# Nanobody mutations at the interface with an MmcQ/YjbR family protein

## The starting design

The target was an MmcQ/YjbR family DNA-binding protein from Bacillota, possibly one domain of it, and the binder was a 118-residue nanobody. All structures and binding outcomes here are predictions, with no experimental measurements behind them.

Target sequence: MGAPGKSQRERVADYALEVYGTEPEYLWENDPSGVFRHPASKKWYSIVMNVSRERLGLEGPGSVEILNVKCGPLLAGSLLEQKGFLPAYHMSKGNWVSVLLDGTLEDGEIFPLLDLSYENVSPKARRRSKKEDAEER

Starting nanobody: QVQLVESGGGLVQPGGSLRLSCAASGFTESIRQMNWYRQVPGQGLEWVTSIISPNFKLYADSVKGRFTVSRDNPKSTVSLQMNSLKPEDTGVYYCMALVYGPPVETHWGQGTQVTVSS

Predicted structure:
Amino acid sequence: MGAPGKSQRERVADYALEVYGTEPEYLWENDPSGVFRHPASKKWYSIVMNVSRERLGLEGPGSVEILNVKCGPLLAGSLLEQKGFLPAYHMSKGNWVSVLLDGTLEDGEIFPLLDLSYENVSPKARRRSKKEDAEER
Amino acid sequence: QVQLVESGGGLVQPGGSLRLSCAASGFTESIRQMNWYRQVPGQGLEWVTSIISPNFKLYADSVKGRFTVSRDNPKSTVSLQMNSLKPEDTGVYYCMALVYGPPVETHWGQGTQVTVSS
Repeated sequence: MGAPGKSQRERVADYALEVYGTEPEYLWENDPSGVFRHPASKKWYSIVMNVSRERLGLEGPGSVEILNVKCGPLLAGSLLEQKGFLPAYHMSKGNWVSVLLDGTLEDGEIFPLLDLSYENVSPKARRRSKKEDAEER
Repeated sequence: QVQLVESGGGLVQPGGSLRLSCAASGFTESIRQMNWYRQVPGQGLEWVTSIISPNFKLYADSVKGRFTVSRDNPKSTVSLQMNSLKPEDTGVYYCMALVYGPPVETHWGQGTQVTVSS
């Protein structure tokens, strides 16, 4: 669980720093969205955003923090059946989903998905070797 | 330091069942999560299932309703119960662990062959 008094967005950033060694990048003026970039591939593995509830199709006033994670179409379809997941905001809906960072999900449910997103954009040299070995068996 | 060993593969007729296990050993305290993937002939590596928590399990549509992932005792073992097997399920099944090392890295087992054929 995260530290007391921190938002879920802040705990995600703490997790990414501790586990992946990365900090969010703020690429746009006057936009608090943070981009999480894989240090080896330089691809985005996640982006955290503050988005109005109206733009997300949610009831009620105000905004909510979301975490976009890359998961591919098979996992995306499965996640969208669960509470706390929305069609990707700002990202390709075929490969990404938006995760609510409003307490609907526990940190222990979010972090594994962030791990998978990180892996999805990792360099793939080892995978080709493993595939070749498997085919020879 | 972490080693993953899959077992339980084999030859089975369509409609049959198999139970795969993935046993982790070594410095298992560094394991963040475990997942199942498969290499199907003529296709790339395909995600099959993840267990996020005992009450939050995810399955690819192609296996939903037929496969069940679970944690066995001891907690360093994850199982995949595969029922109503089809020829399309033929492939090499790998467990994958995300291991903190730092940074987080993937570790793969050597795989176990599942062949569904009459």

Residues are numbered sequentially along each chain, not by an antibody scheme. The nanobody sat across a largely helical surface. Its framework W47 and CDR2 L58 covered the target's L74, L75, S78 and L79, while framework K64 formed a salt bridge with target E81. In CDR2, I52 and F56 met the target's Q82, F85, E109 and P112, and Q33 of CDR1 hydrogen-bonded to the P112 backbone. CDR3 reached target V19, Y20, D115 and E119.

Each trial mutated the parent sequence, meaning the best design up to that point, and was compared with it.

## Peripheral contacts and CDR3

Trial 1 introduced Y59R in CDR2, where the tyrosine only grazed target S78. Adding this mutation was predicted to weaken binding, and it was dropped. The arginine variant could not be placed reliably. So light a contact does not explain the loss, though the ring may have supported the nanobody's own structure.

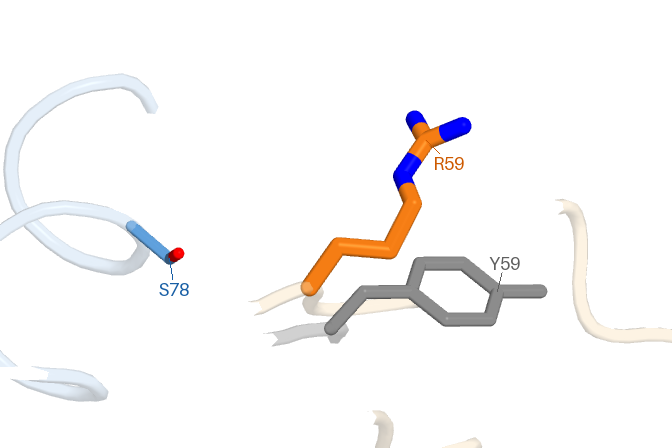
Y59R beside target S78, with the old side chain in gray, the new one in orange and target residues in blue. Here and below, any dashes link polar atoms that lie close in one sampled model; the description keeps to bonds found in a majority of the models.

Trial 2 made N35D in CDR1, at a residue that brushed target L116. Due to this mutation, the modelled interaction was undermined, and the parent was retained. No dependable pose emerged, possibly because a charge is costly to bury beside a leucine.

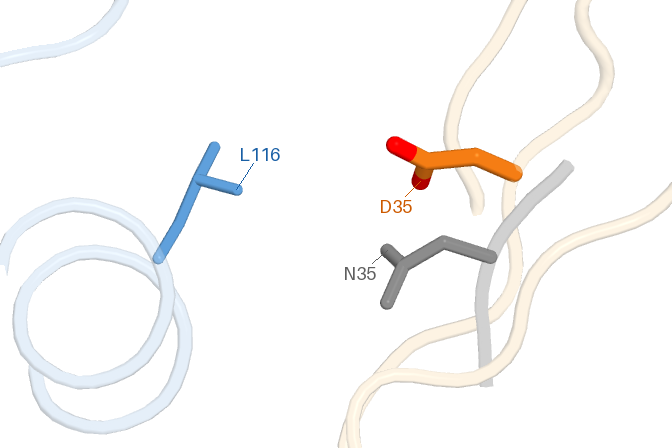
N35D beside target L116.

Trial 3 tested L98I in CDR3, where the leucine rested against target D115. The variant had higher predicted affinity and became the parent sequence. Isoleucine kept the D115 contact and also reached target L116. Branching closer to the backbone probably put nonpolar surface where that leucine could meet it.

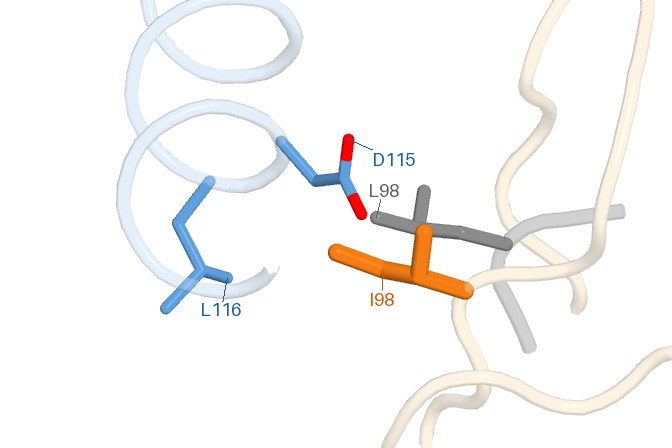
L98I with target D115 and L116.

Trial 4 applied P103E to a CDR3 proline in marginal contact with target V19. Compared with the parent sequence, it produced much looser predicted binding and was discarded. The variant's placement was uncertain. Glutamate may have relaxed a loop that proline constrained, while bringing charge near a nonpolar side chain.

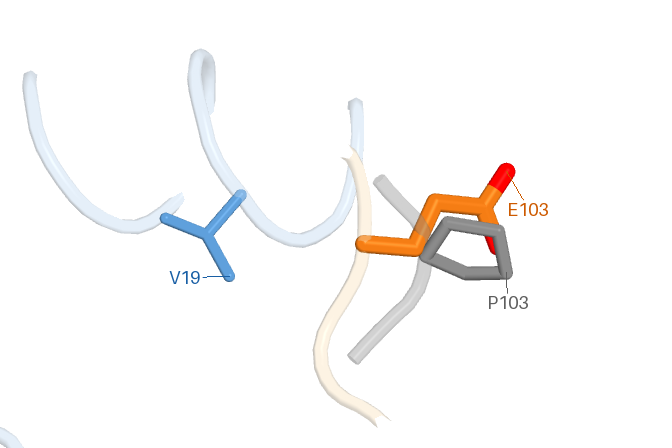
P103E near target V19, with the variant laid onto the earlier design's pose.

## CDR2 and the neighbouring loops

Trial 5 combined F56Y with E105R. Binder F56 lay against the target's Q82, F85 and E109, whereas E105 in CDR3 had no persistent target contact. Adding the pair was expected to make binding much weaker, so neither was kept. No reliable complex was obtained. The tyrosine hydroxyl may have suited the site poorly, but its effect could not be separated from the charge reversal.

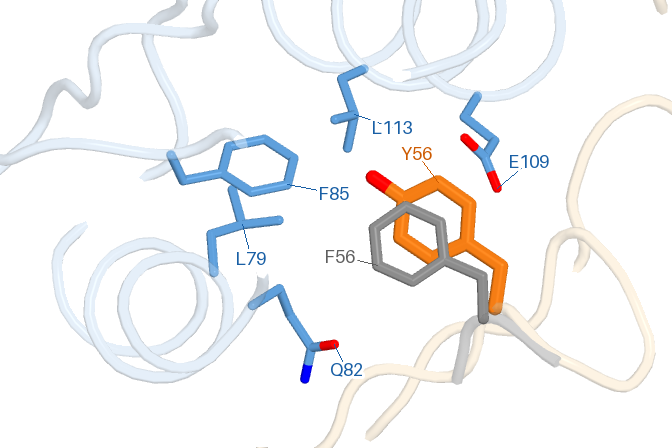
F56Y among target L79, Q82, F85, E109 and L113, superposed on the earlier design's pose.

Trial 6 paired F56W, at the same site, with I98P, which replaced the isoleucine touching target D115 and L116. The modelled interaction was severely undermined, and the parent stood. The binding pose was left unresolved. Tryptophan could have crowded its site, or proline could have distorted the base of CDR3.

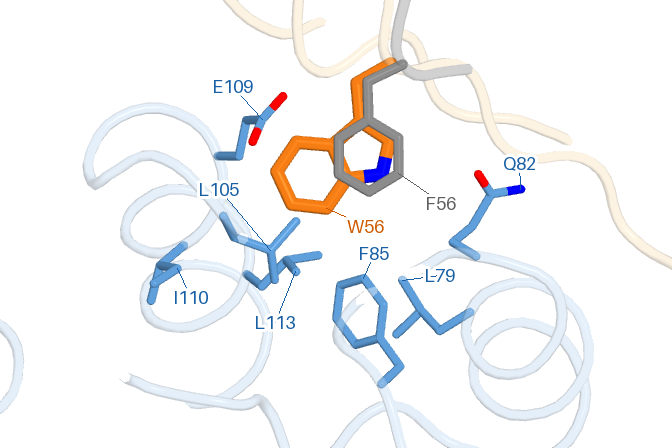
F56W among target residues including Q82, F85, E109 and L113, superposed on the earlier design's pose.

Trial 7 brought together I52L and Y100K. Binder I52 touched target P112, while Y100 no longer had a consistent contact in this parent. The variant's predicted affinity was higher, and both mutations were carried forward. L52 retained P112 and added target L113, whereas K100 found no stable partner. The extra hydrophobic contact was a plausible cause, although neither mutation was tested alone.

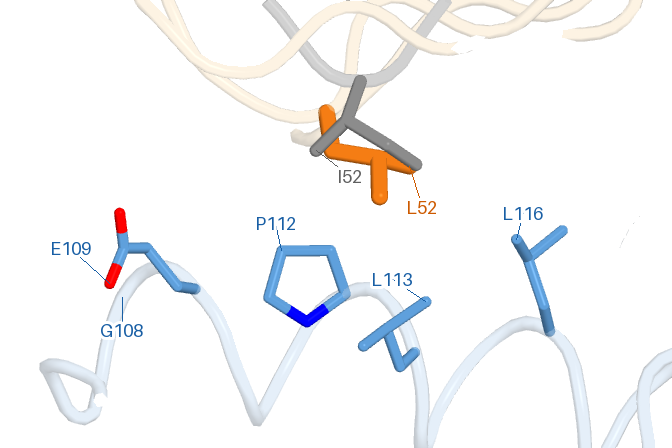
I52L with target G108, E109, P112, L113 and L116.

Trial 8 made F56L alone, changing the ring that met target Q82, F85 and E109. Relative to the parent sequence, it produced looser computed binding and was rejected. Leucine touched the same residues, but the nanobody shifted. Binder S53 gained a hydrogen bond to target E109, while binder Q33, E46 and L52 lost contact with target L116, L74 and P112, respectively. The smaller side chain apparently seated the nanobody less well.

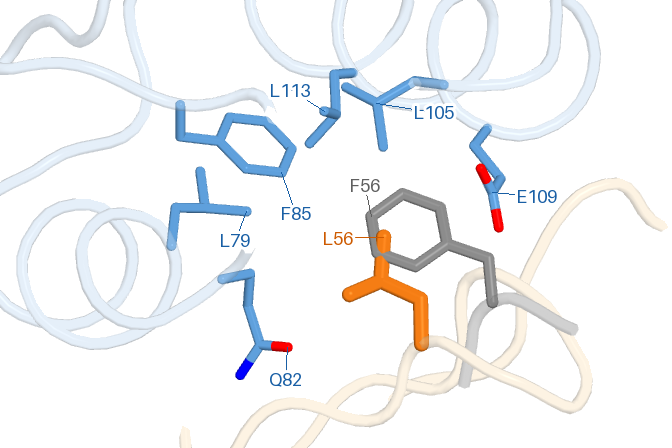
F56L among target L79, Q82, F85, L105, E109 and L113.

## Around target P112 and V19

Trial 9 combined Q33I and L52F. Binder Q33 hydrogen-bonded to the target's P112 backbone and touched P112 and L116, while L52 contacted P112 and L113. Adding these mutations was predicted to weaken binding greatly, and both were dropped. The model gave no trustworthy arrangement. Isoleucine cannot make that side-chain hydrogen bond and phenylalanine adds bulk close by, so either could have contributed.

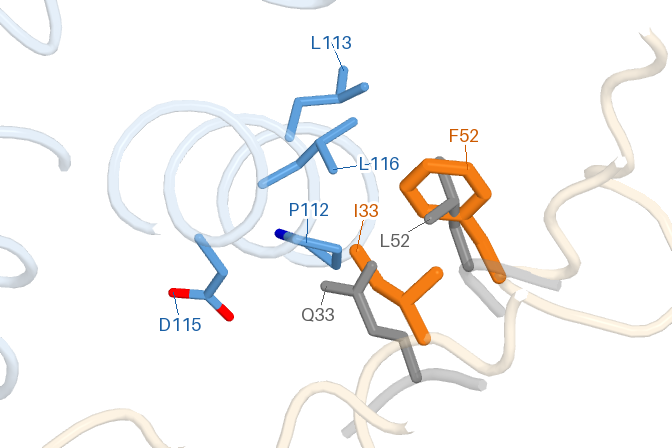
L52F and Q33I with target P112, L113, D115 and L116.

Trial 10 introduced P102G in CDR3, where the proline lightly touched target E18 and V19. Due to this mutation, the predicted interaction was strongly undermined, leaving the parent unchanged. The variant had no well-defined pose. As at position 103, lost loop rigidity seemed a likelier cause than the loss of such faint contacts.

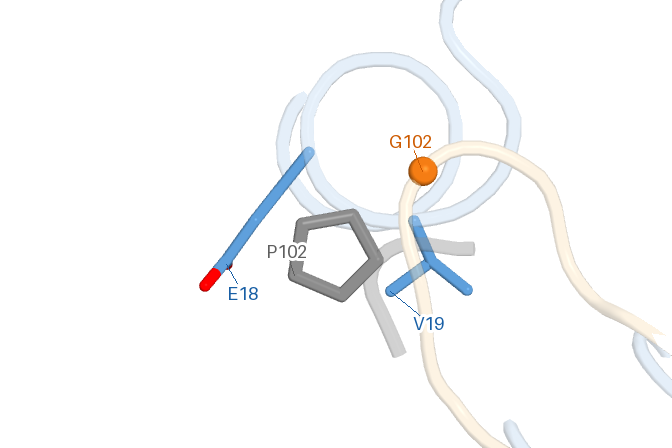
P102G near target E18 and V19.

Trial 11 tested Q33F, replacing the glutamine that bonded to the target's P112 backbone and lay against P112 and L116. The variant had lower computed affinity and was not retained. Phenylalanine touched both residues but lacked the hydrogen bond. The pose also moved, separating binder E46 from target L74. Nonpolar contact apparently could not replace the polar anchor.

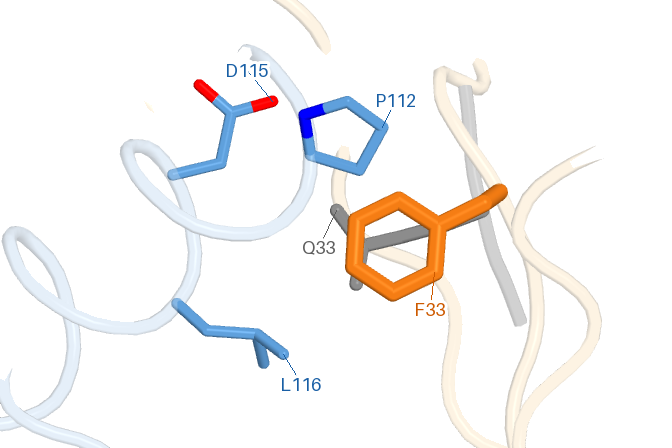
Q33F with target P112, D115 and L116.

## The L75–F85 surface and the helix bearing D115 and E119

Trial 12 made L58F in CDR2, where the leucine nestled against target L75, L79 and Q82. Compared with the parent sequence, it produced far looser predicted binding and was discarded. No credible pose was found. The rigid ring was probably too large for a space that leucine already filled.

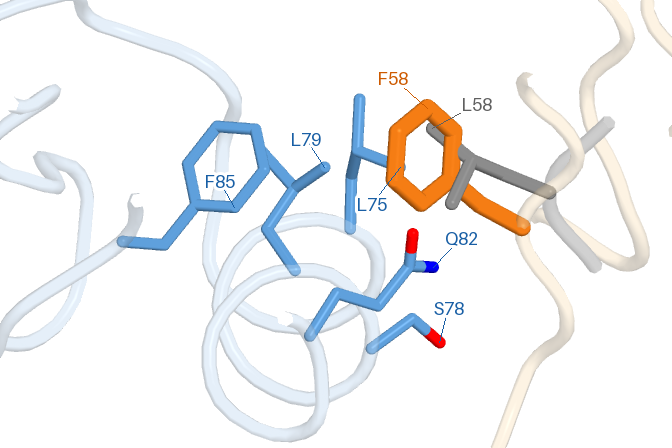
L58F among target L75, S78, L79, Q82 and F85.

Trial 13 paired R32K with F56S. Binder R32 in CDR1 formed a salt bridge with target D115, and F56 contacted target Q82, F85 and E109. Adding both was expected to make binding much weaker, and neither was adopted. The complex could not be modelled with confidence. Serine removed most of the nonpolar surface at position 56, although lysine's shorter reach may also have mattered.

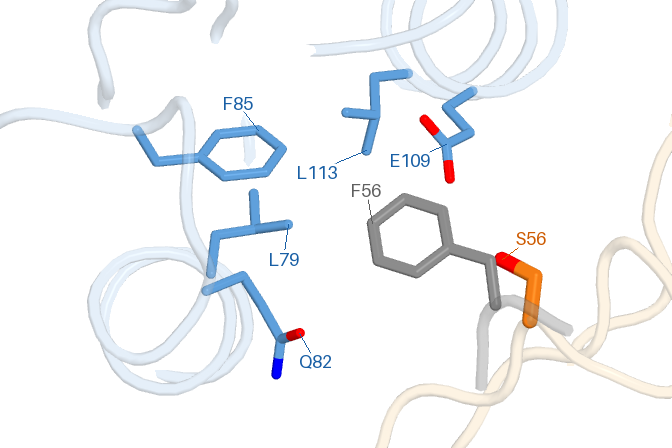
F56S among target L79, Q82, F85, E109 and L113, superposed on the earlier design's pose.

Trial 14 introduced T106S in CDR3, where the threonine touched and hydrogen-bonded to target E119. Due to this mutation, the modelled interaction was reinforced, and the variant became the parent sequence. Serine preserved both interactions, and elsewhere binder L58 regained contact with target S78. Removing the methyl group may have let the nanobody settle more closely, but the local contacts did not explain the gain.

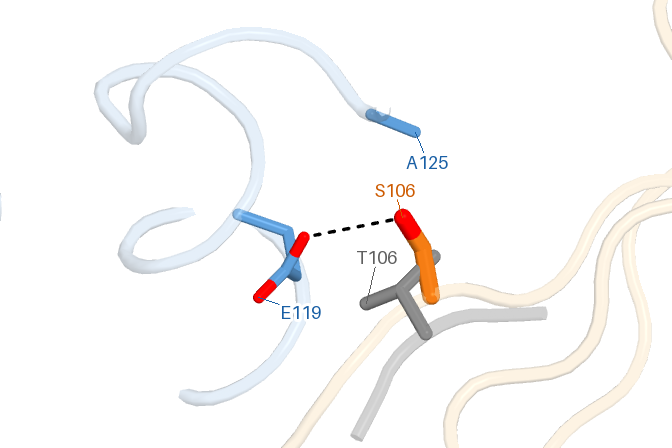
T106S with target E119 and A125.

Trial 15 applied F56L to this parent, in which the phenylalanine met target F85 and E109. The variant's predicted affinity was lower, and it was set aside. Leucine lost both contacts and touched target Q82 instead. As in trial 8, it appeared to fill the site less well than the ring.

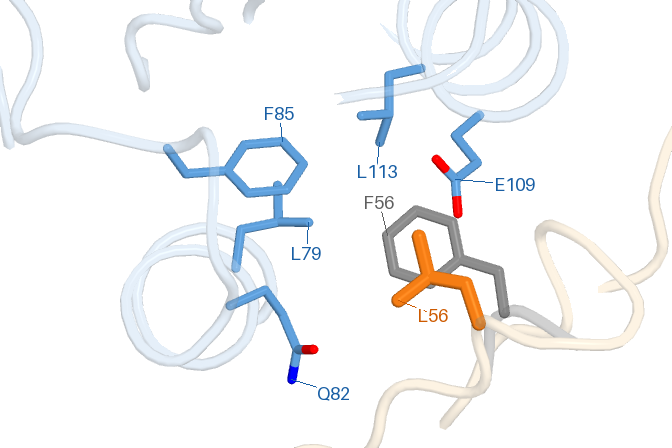
F56L in the T106S background, among target L79, Q82, F85, E109 and L113.

## The interface as a whole

The best design came from trial 14 and carried I52L, L98I, Y100K and T106S. Its predicted binding was far better than that of the starting design, and its interface was modelled with confidence.

Final nanobody: QVQLVESGGGLVQPGGSLRLSCAASGFTESIRQMNWYRQVPGQGLEWVTSILSPNFKLYADSVKGRFTVSRDNPKSTVSLQMNSLKPEDTGVYYCMAIVKGPPVESHWGQGTQVTVSS

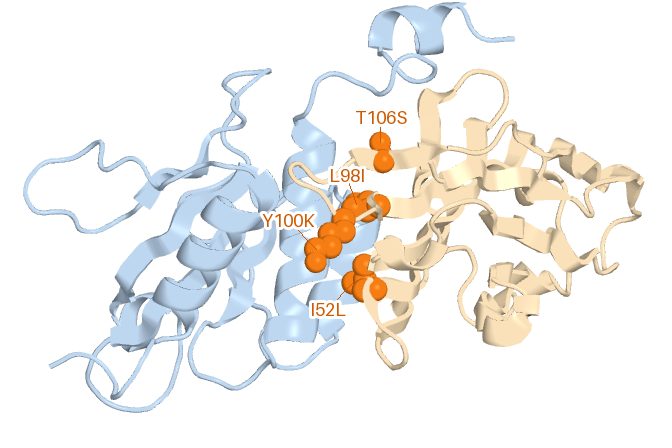
The final complex, with the target in pale blue, the binder in pale orange and the side chains that differ from the start as orange spheres.

The predictions favored closely fitted hydrophobic side chains on the binder: leucine at 58 against target L75 and L79, phenylalanine at 56 against F85 and E109, and isoleucine at 98 against D115 and L116. Leucine at 52 fitted target P112 and L113, though it was introduced only alongside Y100K. Binder W47 and V104, never varied, covered the target's L74–L75 and V19–Y20 patches.

Among polar contacts, the predictions favored glutamine at binder position 33 for the target's P112 backbone and a small hydroxyl side chain at 106 for target E119. The untested salt bridge from binder K64 to target E81 persisted, although binder D61 placed a like charge near that glutamate.

The predictions disfavored enlarging L58, shrinking F56, making Q33 nonpolar, or introducing aspartate at 35 or arginine at 59. They also favored keeping the CDR3 prolines at 102 and 103, which seemed to matter despite scarcely contacting the target.